# Design review of an antibody Fv against a Caloramator alkaline shock protein

Target, the alkaline shock protein from Caloramator (possibly one domain of it): METEINVNEMGQVKIAPEVISLIASMAVSEVQGVSDLTAGFTGDMLEKVGVKSPGKGIKVQLGENEVLIDVYLIVEYGVVIPELAKEVQRKVKLSVETMTGINVTQVNVHIQGVNFQKEVKDDDKLKK

Starting antibody Fv: VH: QVHLEESGGGLVKPGGSLRLSCVASGFDFSFSALSWIRQAPGKGLEWLSYIGGIRGGTSNADSMKGRFTISRDNARSSLYLQVHSLRVEDTAVYYCARNGLDMKEGTLYLDHWGQGTLVTVSS VL: QSALTQPPSASGTPGQRVTISCSGSSSKIGGLPIHWYQQLPGTAPKLLIYSDTKRASGVPDRFSGSRSGTSASLAISGLRSEDEADYYCAAFDEDTKSTVFGTGTKVTVL

Predicted structure:
């Protein structure tokens, strides 16, 4: 009988929440219509002092075999918010589950604001 | 550079069992999802099973449930398919393949394939 | 029955353009991004096109993919004898974490 080789041979494999938040932020950046991720008031204050925080706007609650992810977004003007939120949920879940093998049970999408600045179409751009 | 090599195929009688192996190199195996696919002689491709990275969440084709078990050993960069209660219709070439992730389009594809290992089930 | 249907065969003479369709049995399946694989006689499949239009590394630009609604197509321009192979479309269903392969198309170079 062959001995099954698994993670028990090396102990437990633990995945830091920061890895999950990084993967999630990469997936969010691929959703058209997302302007930015925002950590809310507290996280925005830290970013103002020049600390770049990968996974900004992502909150991860990691359980035994599952994870709950909260995503805090600024969206571009004119997006269809319910459809954008479904795409965020879909891409985050797919990317995290593919790379880590952890079951993503929830992706909660929090729309924090709207960016009104679209592509620049300005009569004055040629003067400069 | 990416390399996948299957082994463990052979001739087996109906009701028998085999363990198929796939040794990988040239990429970060632990963060890669992988799949098993088979092709019966003269037939098309049939997806069998999928395993996600690190913790290895799995998905299996309905027709294979209860008889096939996918697993991985990240320390050895190896993927396995344990096949039980083999039937004549399980005769096929079995391929392992790496799942590429297209984050932008939100889909998976099979970006690198092994050369396959033949399983022949015959009395 | 496969959820992705391809014509069983296609043929052309050297230099011609051959097009292979891939149609889903439902609007859900037909709307999924389509990937294309080439299987030369006696060999393992190889990725040609992923996500409808993206060419895999090392694949000549005479292979191209396109989409119209719920139908995807693979085109081979400047057909060569070495293009004689079986071609499969495929899709990934994220709900079931499963891959669906098309029925396959045998391309013959006359």
């Amino acid at each position: 009988m062959e001995t099954e080789i698994n993670v028990n041979e090396m102990g437990q494999v633990k995945i830091a929440p920061e890895v999950i938040s990084l993967i999630a932020s990469m997936a969010v950046s691929e959703v058209q219509g997302v302007s930015d991720l925002t950590a809310g008031f507290t996280g925005d204050m830290l970013e103002k002092v020049g600390v770049k925080s990968p996974g900004k706007g992502i909150k991860v609650q990691l359980g035994e075999n599952e994870v709950l992810i909260d995503v805090y977004l600024i969206v571009e003007y004119g997006v269809v918010i319910p459809e954008l939120a479904k795409e965020v949920q879909r891409k985050v879940k797919l990317s995290v589950e593919t790379m880590t093998g952890i079951n993503v049970t929830q992706v909660n999408v929090h729309i924090q604001g709207v960016n009104f600045q679209k592509e620049v179409k300005d009569d004055d751009k040629l003067k400069k | 550079q990416v390399h996948l090599e299957e082994s463990g195929g052979g001739l087996v009688k109906p009701g028998g069992s085999l363990r198929l192996s796939c040794v990988a190199s040239g990429f970060d195996f632990s963060f890669s999802a992988l799949s098993w696919i088979r092709q019966a002689p003269g037939k098309g491709l049939e997806w069998l099973s999928y395993i996600g990275g690190i913790r290895g969440g799995t998905s299996n084709a309905d027709s294979m449930k209860g008889r096939f078990t996918i697993s991985r050993d990240n320390a050895r960069s190896s993927l396995y398919l344990q096949v039980h209660s083999l039937r004549v219709e399980d005769t096929a070439v079995y391929y392992c393949a790496r799942n590429g992730l297209d984050m932008k389009e939100g889909t998976l594809y099979l970006d690198h394939w092994g050369q396959g290992t033949l399983v022949t089930v015959s009395s | 029955q496969s959820a992705l249907t391809q014509p069983p065969s296609a043929s052309g003479t050297p230099g011609q353009r051959v097009t292979i369709s891939c149609s889903g049995s439902s609007s859900k399946i037909g709307g999924l991004p389509i990937h294309w694989y080439q299987q030369l006689p006696g060999t393992a499949p190889k990725l040609l096109i992923y996500s409808d239009t993206k060419r895999a590394s090392g694949v000549p630009d005479r292979f191209s993919g396109s989409r119209s609604g719920t139908s995807a197509s693979l085109a081979i321009s400047g057909l060569r004898s070495e293009d004689e192979a079986d071609y499969y479309c495929a899709a990934f269903d994220e709900d079931t974490k499963s891959t669906v392969f098309g029925t396959g198309t045998k391309v013959t170079v006359l």

Binder residues carry the prefix H: for the heavy chain or L: for the light chain, and residues without a prefix belong to the target. Numbering is sequential along each chain and follows no antibody scheme.

The site centred on a target helix spanning Arg90 to Thr100 and the loop after it, including Gly101 and Ile102. Val13, Ile15 and the helical residues Val19, Met26 and Glu30 extended the surface. In the starting design, CDR-H3 lay against the helices, CDR-H1 touched Val19 and Met99, and CDR-H2 hydrogen-bonded to the backbone around Thr100. CDR-L3 formed salt bridges with Arg90 and Glu97.

All structures and binding effects described here, however plausible, were computed and not measured.

1. The first mutant combined H:S30A/H:G57M. In CDR-H1, H:Ser30 had only grazed Met99, and in CDR-H2, H:Gly57 had been just within reach of Gly101. The pair was predicted to be advantageous and became the running best. H:Ala30 remained marginal, whereas H:Met57 lay against Glu97, Gly101 and Asn103 and made a main-chain hydrogen bond with Gly101. Added coverage of this loop was a plausible source of the gain, but neither change was tested alone.

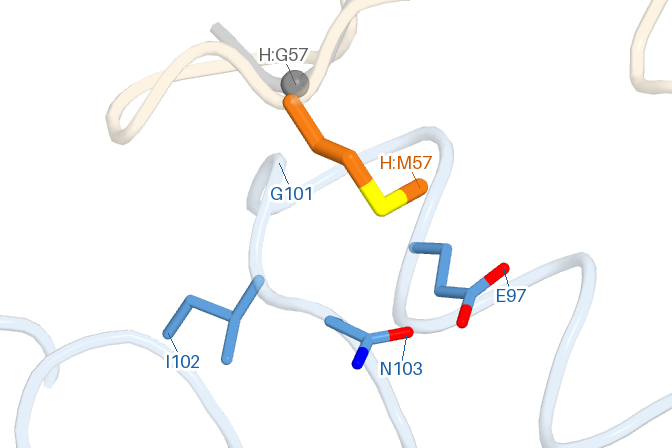
H:G57M is shown with Glu97, Gly101, Ile102 and Asn103, with the old residue in gray, the new one in orange and the target's residues in blue. Dashes in these pictures mark polar contacts in a single prediction; the discussion ignores those that don't recur across predictions.

2. H:R55L replaced a CDR-H2 arginine that rested on Gly101 and Ile102 and hydrogen-bonded to Asn65 and the backbones of Glu64 and Thr100. Predicted affinity was higher, and the change was carried forward. Leucine gave up the bonds to Glu64 and Asn65 but kept the other contacts, reached Ile5, Asn6, Val13 and Ile15, and formed a backbone hydrogen bond to Asn6. A nonpolar side chain probably suited this largely aliphatic patch better than a charged one. The gain came despite lost packing elsewhere, of H:Lys104 against Glu30 and of H:Leu108 and L:Phe92 against Leu94.

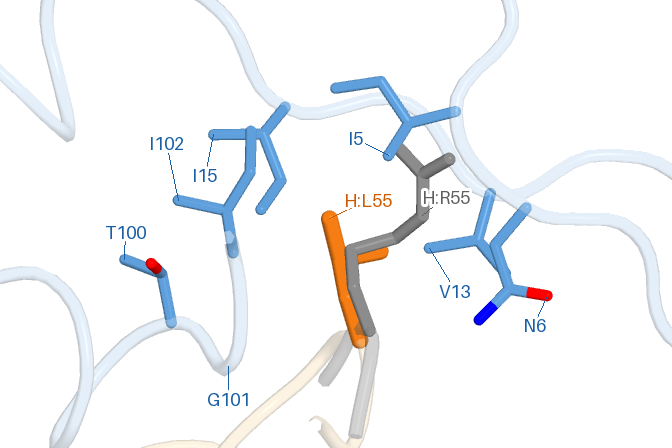
H:R55L is shown with Ile5, Asn6, Val13, Ile15, Thr100, Gly101 and Ile102.

3. H:A30D put an acidic side chain where alanine had lightly brushed Met99. This mutant scored below the running best, so alanine stayed. Aspartate was just as peripheral, but contacts shifted elsewhere. H:Ile54 lost its packing with Thr100, and L:Lys97 lost its packing with Glu97 and came near the like-charged Lys93, while H:Leu108 and L:Phe92 regained Leu94. The cost may have been indirect, since the contacts at H:30 itself did not explain it.

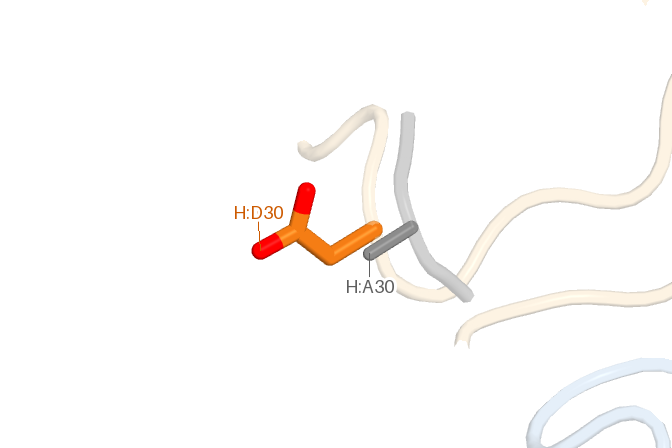
H:A30D is shown with no target residue close enough to be drawn.

4. H:L101V shortened a CDR-H3 leucine that sat among Leu94, Ser95, Thr98 and Met99. By the model, the mutant was far less likely to bind, and it was dropped. No reliable bound structure emerged, so new contacts could not be read. Valine is also hydrophobic but branches closer to the backbone, and it probably could not fill the space that leucine occupied along the helix.

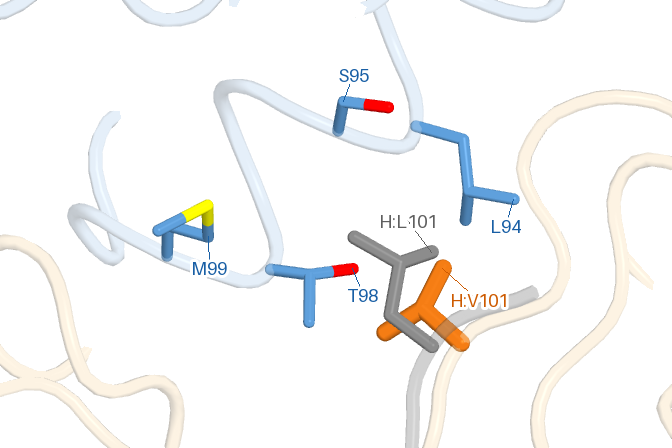
H:L101V is laid onto the earlier design's pose beside Leu94, Ser95, Thr98 and Met99.

5. H:G106R introduced a long, basic side chain at a CDR-H3 glycine whose backbone hydrogen-bonded to Arg90. The change was predicted to be severely damaging, and glycine was retained. The model could not place this mutant on the target with confidence. Arginine may have crowded the helix, been repelled by Arg90, Lys91 and Lys93, or disturbed a loop shape that depended on glycine's flexibility.

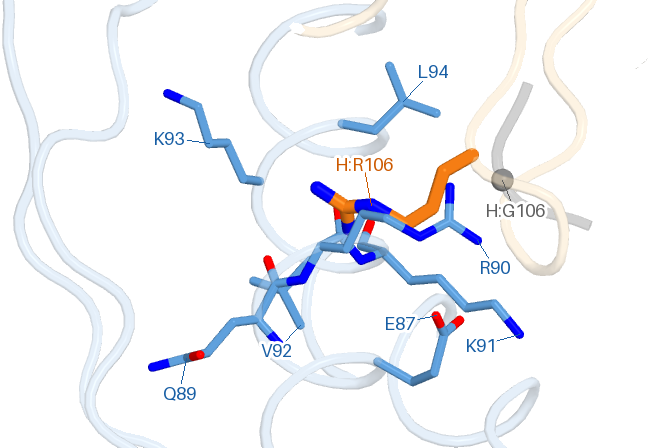
H:G106R is laid onto the earlier design's pose near Glu87 and the stretch from Gln89 to Leu94.

6. H:E105N/L:E94Y removed acidic side chains from both chains near Arg90. H:Glu105 had bonded to that arginine through its backbone, while L:Glu94 had lain against it and formed a salt bridge. Predicted affinity was much lower, and neither change was kept. H:Asn105 preserved the backbone bond and L:Tyr94 still touched Arg90, but the salt bridge was gone. Elsewhere, CDR-H3 gained contacts with Glu30, Leu94 and Ser95, while H:Leu55 lost its bond to Asn6 and L:Lys97 its packing with Glu97. Poorer charge pairing around Arg90 was a likely cause, though the share of each change remained unknown.

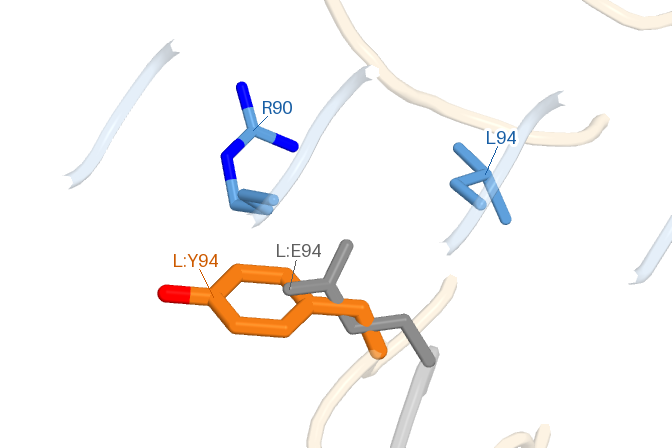
L:E94Y is shown with Arg90 and Leu94.

7. H:L55D exchanged the leucine that contacted Ile5, Asn6, Val13, Ile15, Gly101 and Ile102 and made backbone hydrogen bonds to Asn6 and Thr100. The mutant scored far below the running best and was set aside. It yielded no dependable complex. Aspartate resembles leucine in outline, but burying its charge among aliphatic side chains would mean shedding water with little in return. Together with the arginine result, this suggested that the patch preferred a nonpolar partner to either charge.

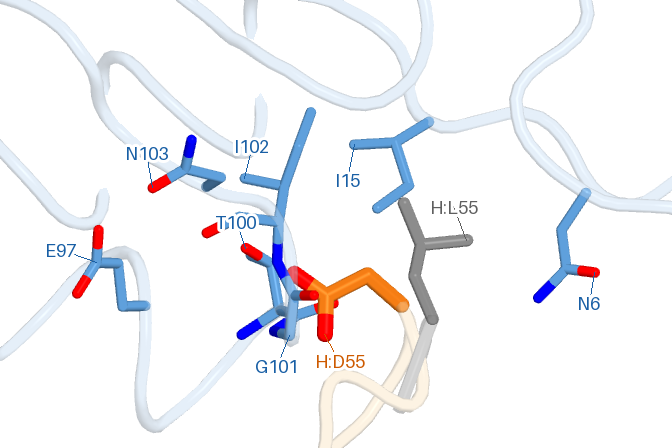
H:L55D is laid onto the earlier design's pose with Asn6, Ile15, Glu97 and Thr100 to Asn103.

8. H:T107I altered a CDR-H3 threonine that only skimmed Leu94. It was predicted to be tolerated, with no clear gain or loss, and the running best stood. Isoleucine likewise made only glancing contact, while L:Glu94 picked up Leu94 and H:Leu55 lost Ile5. The position apparently lay too far toward the edge for extra hydrophobic surface to help.

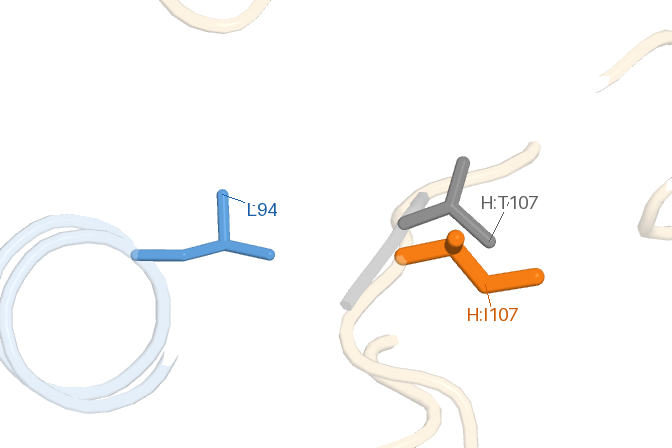
H:T107I is shown beside Leu94.

9. H:M103F placed an aromatic ring where a CDR-H3 methionine had leaned on Met26. This was predicted to be highly damaging, so methionine remained. Phenylalanine nevertheless touched more of the target, adding Ala27, Glu30 and Ser95 to Met26, so the contacts alone did not explain the result. One possibility was that the rigid ring fitted poorly between the helices, where flexible methionine could adapt.

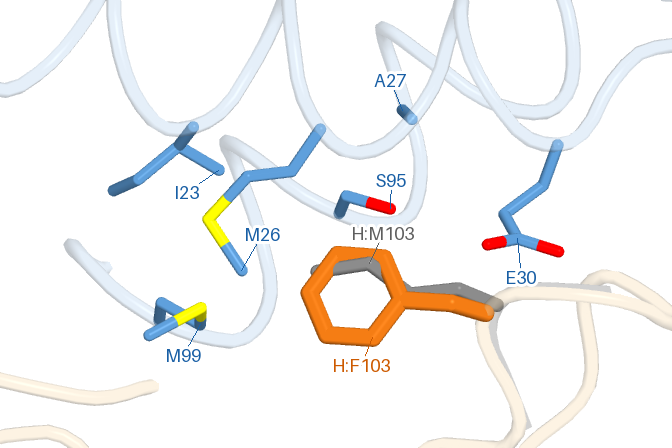
H:M103F is shown with Ile23, Met26, Ala27, Glu30, Ser95 and Met99.

10. H:Y50F/H:L55D paired two CDR-H2 changes. H:Tyr50 had made slight contact with Glu97 and Thr98, while H:Leu55 had covered the patch around Val13, Ile15 and Ile102. The model made this mutant much less likely to bind, and it was discarded. Its position on the target was too uncertain to interpret. Because H:L55D had caused a large drop alone, the aspartate could account for this one, leaving the effect of removing the tyrosine hydroxyl unresolved.

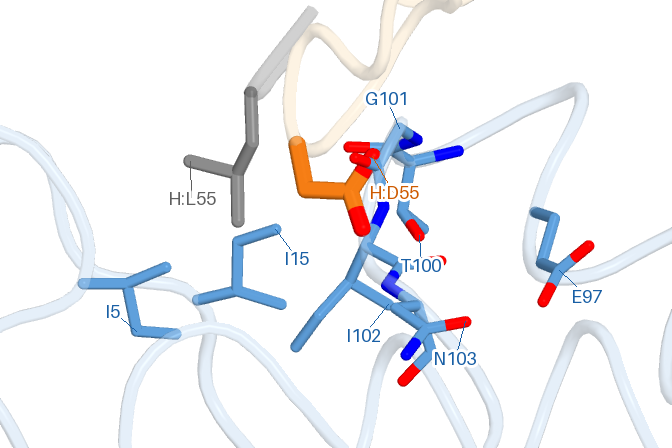
H:L55D from the double mutant is laid onto the earlier design's pose with Ile5, Ile15, Glu97 and Thr100 to Asn103.

11. H:T107N substituted another polar residue for the threonine at the fringe of Leu94. Predicted affinity was essentially unchanged, and threonine was kept. Asparagine had the same faint contact. With isoleucine and asparagine both tolerated, this side chain seemed to contribute little to recognition.

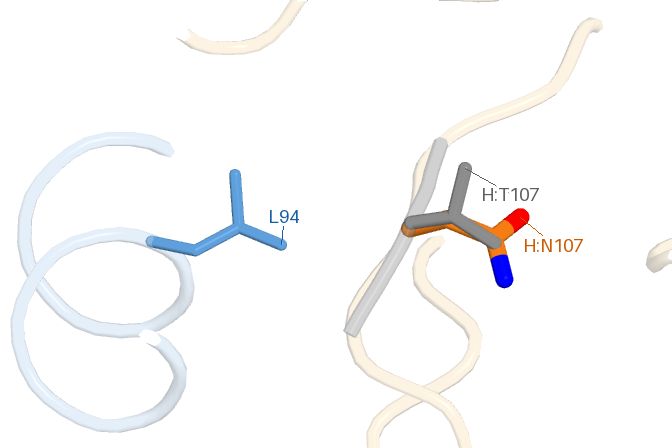
H:T107N is shown beside Leu94.

12. H:L101Y enlarged the leucine seated against Leu94, Ser95, Thr98 and Met99. The mutant scored far below the running best and was not carried forward. No trustworthy binding arrangement was found. Tyrosine was probably too bulky for this space, and since the smaller valine had also fared badly, the position appeared to need a close match in size and shape.

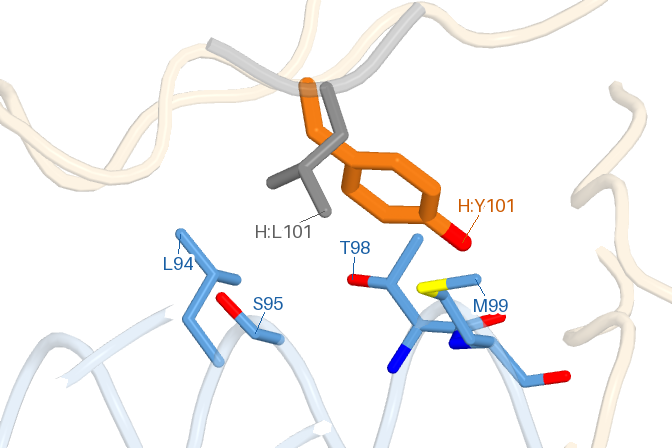
H:L101Y is laid onto the earlier design's pose beside Leu94, Ser95, Thr98 and Met99.

13. H:Y50A removed the ring of the tyrosine that just reached Glu97 and Thr98. Predicted affinity was far lower, so tyrosine stayed. The complex could not be modelled with confidence, and such slight target contacts did not explain so large a loss. This position often lies against neighbouring loops in antibodies, so the ring may have supported the shape of the binding surface from within.

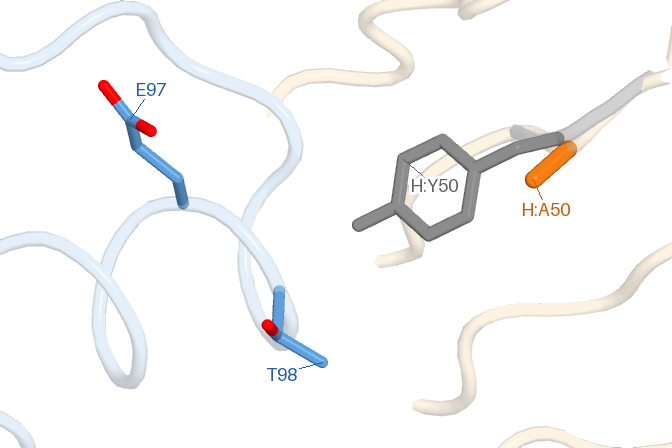
H:Y50A is laid onto the earlier design's pose with Glu97 and Thr98.

14. H:G52S added a small polar side chain to a CDR-H2 glycine in loose contact with Glu97, Thr98 and Gly101. The mutant scored above the running best and replaced it. Serine touched the same residues and Thr100, all lightly. H:Leu55 gained packing against Thr100 but lost Ile5 and its bond to Asn6, H:Met57 lost Glu97, and H:Lys104 regained Glu30. Serine may have steadied or reseated the loop, as no strong contact of its own explained the gain.

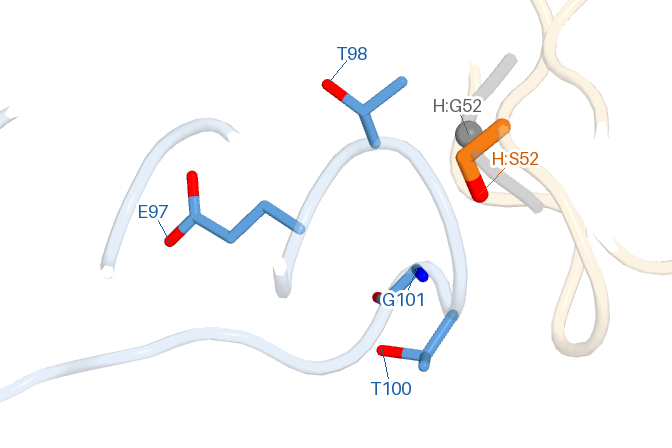
H:G52S is shown with Glu97, Thr98, Thr100 and Gly101.

The best design overall carried H:S30A/H:G52S/H:R55L/H:G57M with the light chain unchanged. It scored far above the starting design, and its interface was predicted with confidence.

Final antibody Fv: VH: QVHLEESGGGLVKPGGSLRLSCVASGFDFAFSALSWIRQAPGKGLEWLSYISGILGMTSNADSMKGRFTISRDNARSSLYLQVHSLRVEDTAVYYCARNGLDMKEGTLYLDHWGQGTLVTVSS VL: QSALTQPPSASGTPGQRVTISCSGSSSKIGGLPIHWYQQLPGTAPKLLIYSDTKRASGVPDRFSGSRSGTSASLAISGLRSEDEADYYCAAFDEDTKSTVFGTGTKVTVL

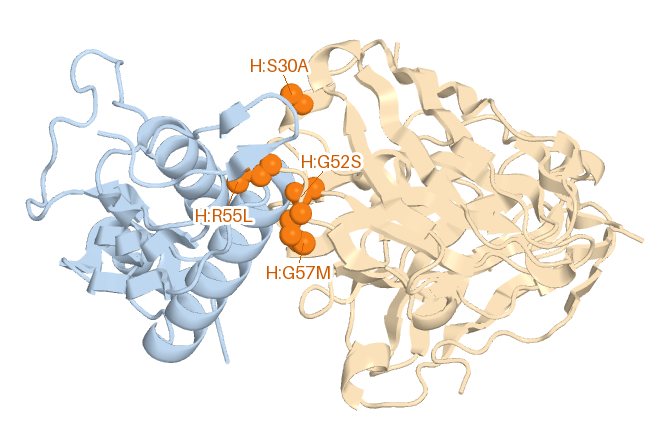
The whole final complex is shown with the target in pale blue, the binder in pale orange and the side chains that differ from the start as orange spheres.

For this target, the predictions favored a CDR-H2 that combined backbone hydrogen bonds to Thr98 and Thr100 with nonpolar cover of Val13, Ile15 and Ile102. Leucine at H:55 was preferred to arginine and strongly preferred to aspartate. Serine was favored over glycine at H:52, and methionine at H:57 was favored in combination with alanine at H:30. Along the helices, the model preferred leucine at H:101 against Leu94, Ser95 and Met99, flexible methionine at H:103 against Met26, and glycine at H:106. It also favored keeping the glutamates H:Glu105 and L:Glu94 near Arg90, though these were tested only together. H:Phe31, H:Ile54, H:Lys104, H:Leu108 and the salt bridge from L:Lys97 to Glu97 were also part of the modelled interface but were never varied.

The predictions argued against charge at H:55, aspartate at H:30, valine or tyrosine at H:101, phenylalanine at H:103, arginine at H:106, and trimming H:Tyr50 to alanine despite its slight contact with the target. H:107 tolerated both substitutions tried, with no predicted benefit.